# A nanobody against a Lactobacillus PRD domain

An arginine projects from a helix of the target, a PRD domain-containing protein from Lactobacillus, placing a positive charge beside a patch of leucine and aromatic side chains. The starting nanobody meets this surface with all three CDR loops.

Target sequence: MQITNLISGIISIIQFQYKLTLDTNSFNYSRFITHLRILLVRLLRNHPNPNQKLDPSLLSFMKIKYNKAYDTAERIATYLHSKMGWTLDSDDKFYLVLHIFRVTSRQEK

Starting nanobody: DVQLVESGGGLVQPGGSLRLSCAASESIADVDVMAWYRQGPGEQRELVAVIIFETDTFYADSVKGRFTISRDNAKNMVYLLMSNLRPEDTAVYYCNRLGGEPWGQGTQVTVSS

A model of the two together, with the target as the first chain:
Amino acid sequence: MQITNLISGIISIIQFQYKLTLDTNSFNYSRFITHLRILLVRLLRNHPNPNQKLDPSLLSFMKIKYNKAYDTAERIATYLHSKMGWTLDSDDKFYLVLHIFRVTSRQEK
Amino acid sequence: DVQLVESGGGLVQPGGSLRLSCAASESIADVDVMAWYRQGPGEQRELVAVIIFETDTFYADSVKGRFTISRDNAKNMVYLLMSNLRPEDTAVYYCNRLGGEPWGQGTQVTVSS
């Protein structure tokens, strides 16, 4: 219930930011939802991220290369912090950017 | 568990070239980020190159302009083309998904006289 509501909020942020409706029948959407559930369940159980220290220059590269997806991921991070008090680490942000880019790139074309 | 087998290492003179290969035991088409790492004698493993999706690449400053990462998802292969090799490139080279475990055995690259 709570995870489903958070996912709905995340999807709404993406659709608003990109001015599109995601194709819920696509493989990329199903993959994105799966990864979101894994992330949110880990955060809800307060499990630590298992140790990956992302090179800060790689995250800076992501901000430049995938700018719109990065900005959207920052808005999602703010949303999750506002709703649950959670803070996404650099690894979580990195993969969230990639998933947003993948799920939206076919939709924009 | 995906098993990764690195190959293509060897002894090469400074200025030489090598092409490393990484064979995955299962499909990597769904793995968004693949990377090469290296570990020199007595050093920590360090990130060398990253390929995001199929074409977007990121390199450590020490290898930028000399190394090229690529991947062939149809063959389940990741490659590292190394050119203008230097003695400080001497290391065991590993491939993995970014932040992944377990590690393969790696392939030794030795750049020496």

All structures and outcomes here are computed, and none has been confirmed by experiment. Numbering is sequential along each chain and follows no antibody scheme. Each mutant is compared with the working design, the best so far, and every replacement is in the binder.

## F53→Y and F58→E

In CDR2, F53 lies against target Y66, L98, F101 and R102, while F58 covers target S57, L58 and F61. Replacing both is predicted to weaken binding. The mutant cannot be placed reliably on the target. Added polarity may suit these largely hydrophobic patches poorly, but neither replacement can be blamed alone.

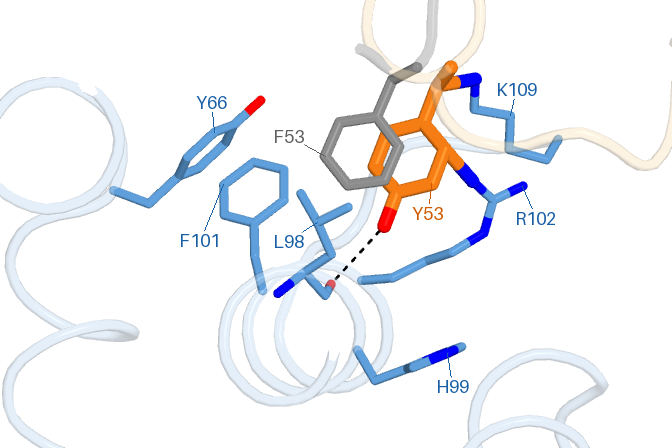
F53→Y near target Y66, L98, F101 and R102, with the old side chain gray, the new one orange and target residues blue. These views use one predicted model apiece and draw its polar contacts as dashes; the description keeps to bonds found in a majority of the models.

## F53→H

Histidine now replaces the ring facing target Y66, L98, F101 and R102. Predicted affinity falls. The binding geometry is uncertain, though a smaller, more polar ring plausibly fills this site less well.

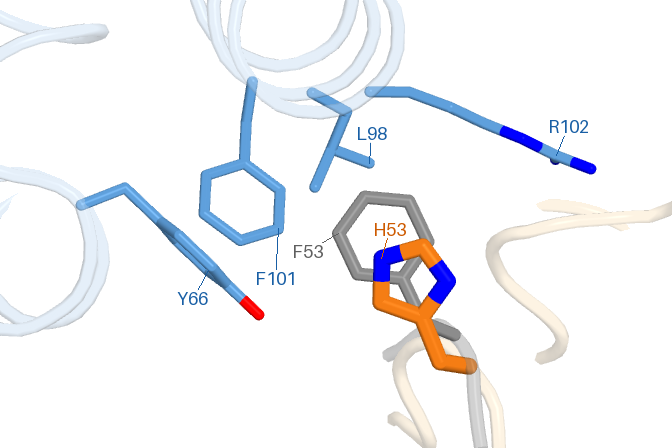
F53→H among target Y66, L98, F101 and R102.

## D32→S and D56→E

D32 in CDR1 forms salt bridges with target R31 and R102. D56 in CDR2 pairs with target K65 and hydrogen-bonds to Y66. The double replacement is predicted to be damaging. No dependable pose emerges, so the lost charge, the longer acid or both could be responsible.

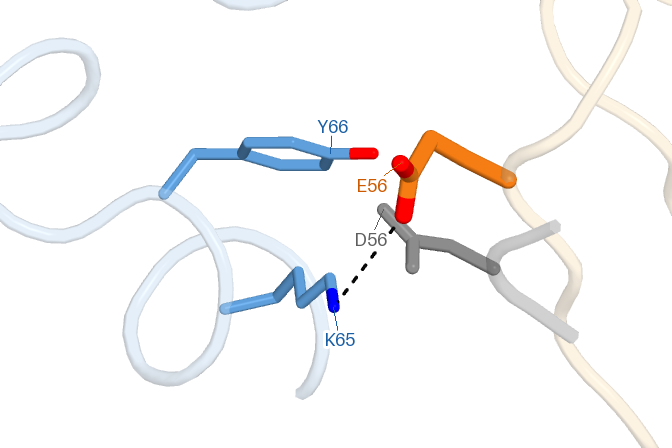
D56→E beside target K65 and Y66.

## F53→I

A branched aliphatic chain replaces the ring that meets target Y66, L98, F101 and R102. This mutant is expected to be a weaker binder. Its contacts are unresolved, but the result suggests that hydrophobicity alone is insufficient here.

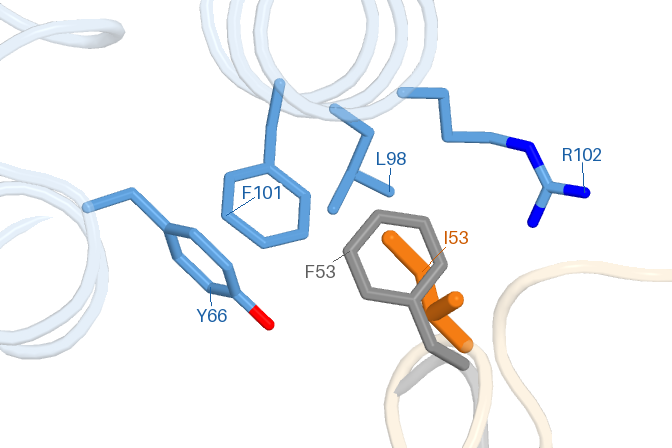
F53→I with target Y66, L98, F101 and R102.

## D30→W

D30 in CDR1 hydrogen-bonds to target R31 through its backbone. Tryptophan is predicted to be tolerated, without a gain, and is not kept. The bond persists, probably because it needs no particular side chain.

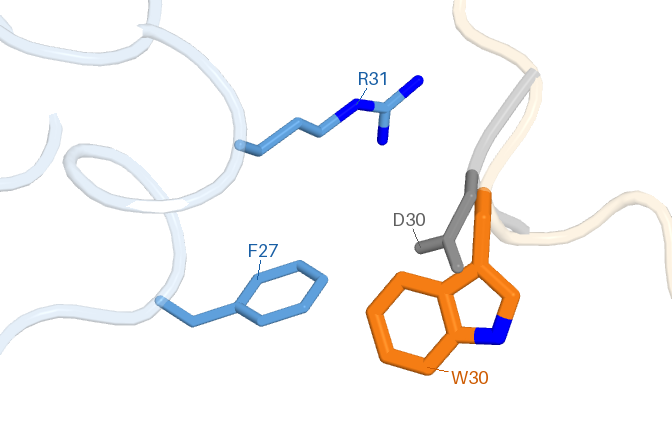
D30→W near target F27 and R31.

## V33→W

V33 in CDR1 rests on target F94. With tryptophan, predicted affinity is about the same, and valine stays. The indole touches target L98 and H99 instead, apparently an even trade.

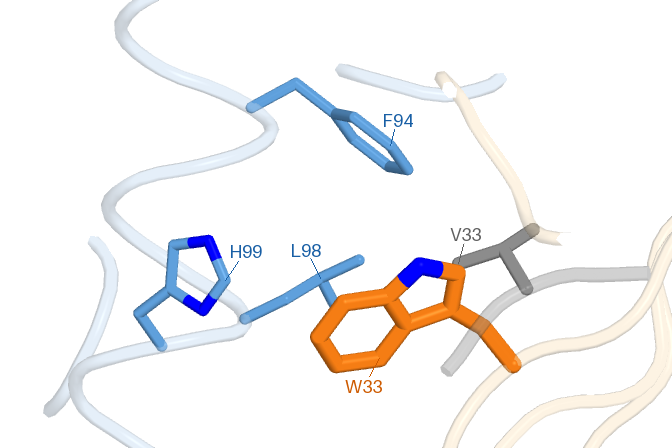
V33→W with target F94, L98 and H99.

## D30→R and F53→L

D30 has its backbone bond to target R31, and F53 contacts target Y66, L98, F101 and R102. Together the replacements leave predicted affinity essentially unchanged, and neither is adopted. R30 keeps the bond and reaches target F27, while L53 loses Y66 but retains the other partners. Leucine may be an adequate substitute, or the arginine may offset a loss.

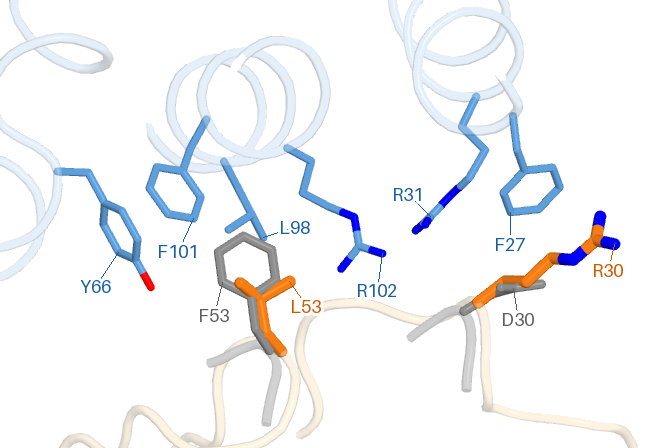
F53→L and D30→R with target F27, R31, Y66, L98, F101 and R102.

## T57→V

T57 in CDR2 only grazes target F61. Valine is predicted to be neutral. It remains just as peripheral, which probably explains why the hydroxyl matters little. The starting sequence is still the working design.

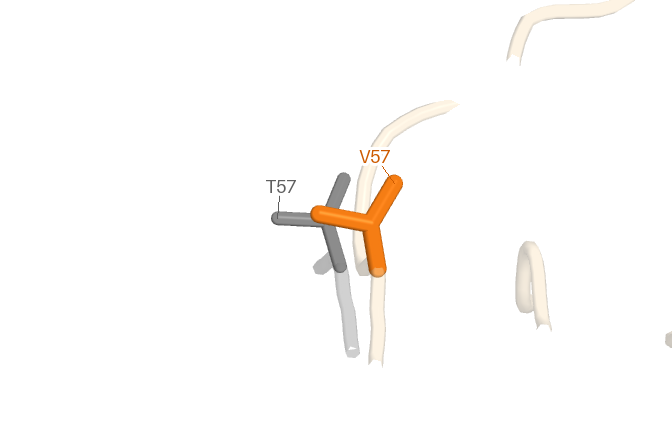
T57→V, with no target residue near enough to draw.

## G99→R

G99 in CDR3 makes marginal contact with target Q52. Predicted affinity rises with arginine, which enters the working design.

R99 lies along target N51 and Y95 and forms salt bridges with target D91 and D92. Its backbone takes over the hydrogen bond to Y95 from binder L98, and binder I52 gains contact with target F94. The likely benefit is a long, positive side chain reaching acids that glycine cannot.

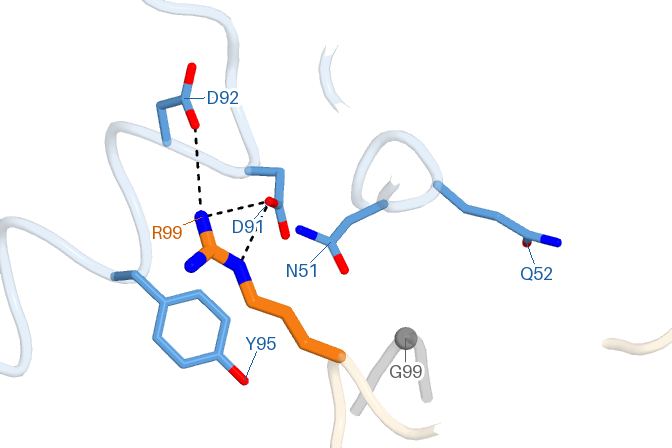
G99→R among target N51, Q52, D91, D92 and Y95.

## D32→E

D32 pairs with target R31 and R102 and also leans on the latter. Glutamate is predicted to be tolerated but no better, so it is set aside. E32 keeps both interactions with R102 and loses R31, suggesting that bridging both arginines is dispensable.

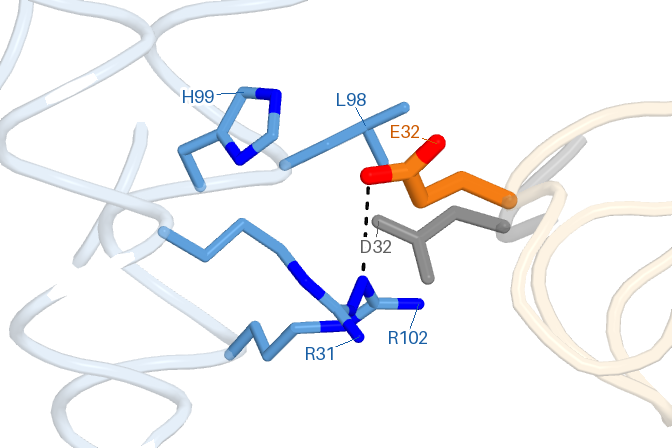
D32→E near target R31, L98, H99 and R102.

## D32→F

Phenylalanine removes the charge that pairs D32 with target R31 and R102. The replacement is predicted to strengthen binding and is carried forward.

F32 nestles against target R31, L98, H99 and R102. Binder E54 now forms a salt bridge with R102, while target Y95 loses its packing with binder L98 and its bond to the R99 backbone. Arginines offer aliphatic stems and flat faces as well as charge, so broader packing plausibly outweighs the losses.

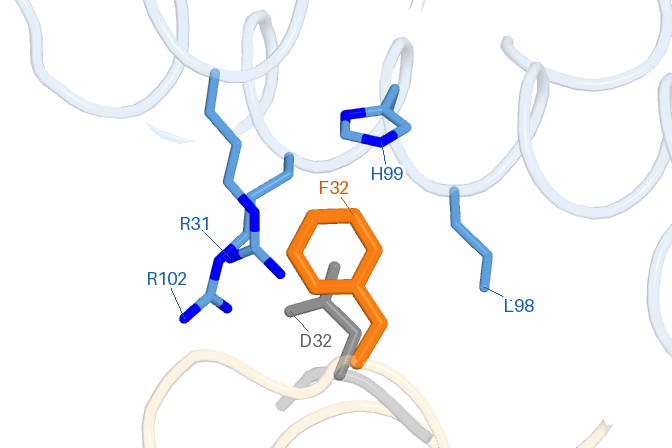
D32→F amid target R31, L98, H99 and R102.

## V33→W alongside F32 and R99

V33 still sits on target F94, now with F32 as its neighbour in the binder. With tryptophan in this setting, predicted affinity decreases.

W33 contacts target L54, L58 and F94, and the binder G100 backbone bonds to target N51. However, binder L98 loses target L58 and F94, and binder I52 loses target F61. The indole seems to compete for surface already occupied, so its earlier tolerance probably depended on the surrounding residues.

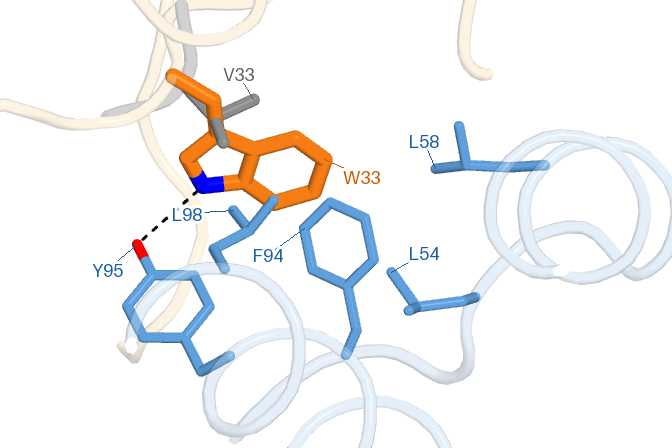
V33→W with target L54, L58, F94, Y95 and L98.

## F53→Q

Glutamine puts a polar amide where F53 meets target Y66, L98, F101 and R102. It is predicted to be severely damaging.

Q53 merely brushes Y66 and F101. Binder F32 loses target R31 and H99, and the E54 salt bridge disappears. Binder D30 and V33 gain target R102 and L98, respectively, but apparently cannot make up for the vacated hydrophobic site.

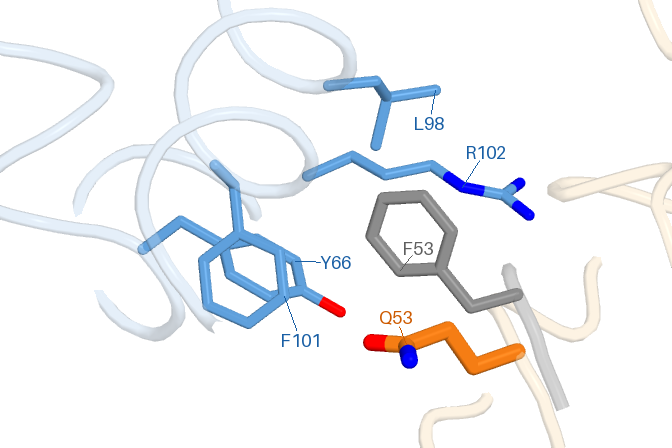
F53→Q beside target Y66, L98, F101 and R102.

## F53→Y and E54→Y

F53 occupies the site formed by target Y66, L98, F101 and R102, and its CDR2 neighbour E54 pairs with R102. With both as tyrosine, predicted affinity falls sharply.

Y53 retains Y66, L98 and F101 and hydrogen-bonds to the target L98 backbone, but loses R102, which Y54 hardly reaches. Releasing that arginine is a plausible cause, although the two effects cannot be separated.

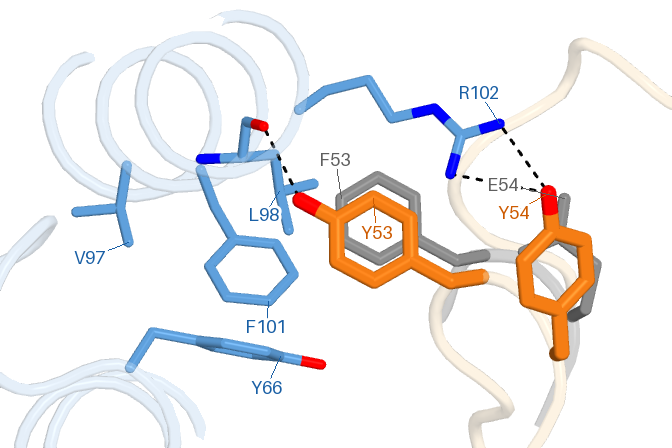
F53→Y and E54→Y with target Y66, V97, L98, F101 and R102.

## F32→I

F32 spans target R31, L98, H99 and R102. The isoleucine mutant is expected to be a weaker binder.

I32 no longer reaches R31. Binder D30 gains a salt bridge to that arginine but loses its backbone bond and its contact with target F27, while binder I52 leaves target F61. The smaller side chain probably cannot cover the same breadth as the ring.

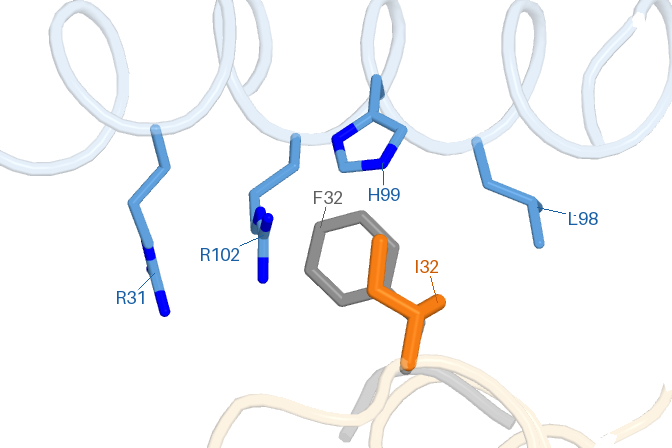
F32→I near target R31, L98, H99 and R102.

## F53→D

Aspartate replaces the ring lying against target Y66, L98, F101 and R102. This is predicted to weaken binding greatly.

D53 forms a salt bridge with R102 as binder E54 loses its own, and the ring's packing is gone. Binder F32 and I52 also lose target R31 and F61, respectively. A relocated charge pair seems poor compensation for hydrophobic contact.

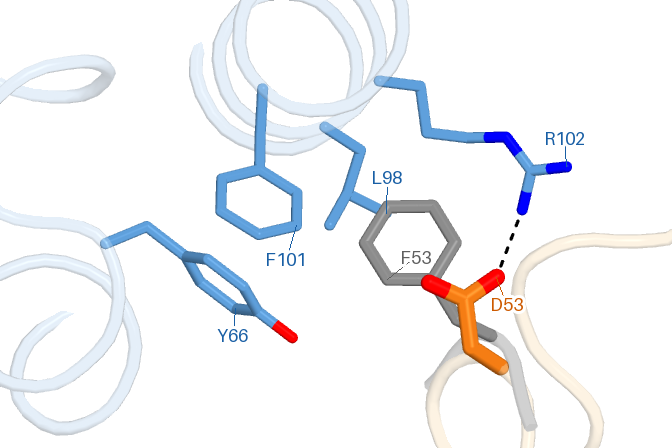
F53→D among target Y66, L98, F101 and R102.

## T57→P and L98→F

T57 skims target F61, while binder L98 in CDR3 contacts target L54, L58 and F94. The pair is predicted to be advantageous, and both replacements are kept.

P57 stays at the margin, and F98 has the same partners as the leucine. Binder V33 gains target L98, and R99 hydrogen-bonds to the target Q52 backbone. The ring may fill its patch better, or proline may stiffen CDR2, but neither is tested alone.

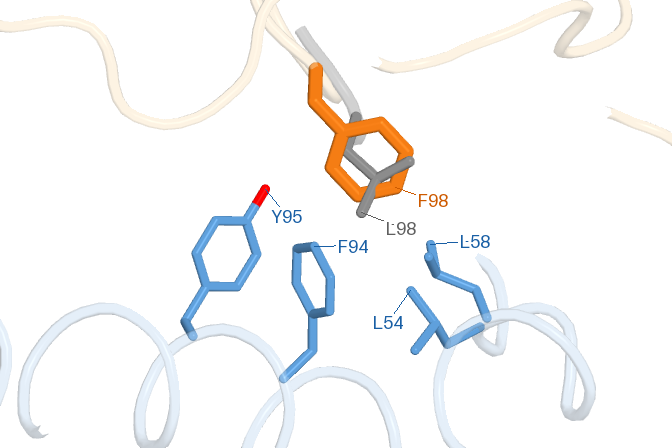
L98→F with target L54, L58, F94 and Y95.

## D32→F, T57→P, L98→F and G99→R together

The best design carries these four replacements and is expected to be a much stronger binder than the start, with a confidently modelled interface.

Final nanobody: DVQLVESGGGLVQPGGSLRLSCAASESIADVFVMAWYRQGPGEQRELVAVIIFETDPFYADSVKGRFTISRDNAKNMVYLLMSNLRPEDTAVYYCNRFRGEPWGQGTQVTVSS

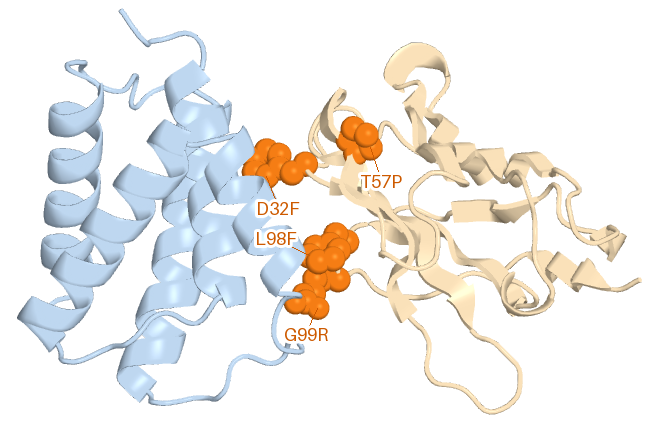
The final complex, with the target pale blue, the binder pale orange and side chains that differ from the start as orange spheres.

## What this target wants

The predictions favor phenylalanine at binder positions 32 and 53, around target L98 and R102, with E54 nearby to pair with the arginine. At position 99 they favor arginine, which reaches target D91. Hydrophobic binder residues V33, I52, F58 and F98 cover the surface around target L58, F61 and F94, and D56 engages target K65 and Y66. The support for F98 comes only in combination with P57. Positions 30 and 57 appear permissive.

The main thing to avoid is a polar or charged residue at 53. Even isoleucine lowers predicted affinity there, and leucine is seen to be tolerated only alongside R30. The predictions also disfavor shrinking F32 to isoleucine, or placing tryptophan at 33 once F32 and R99 are present. On this surface, a new hydrogen bond or salt bridge is not expected to repay the loss of well-fitted packing.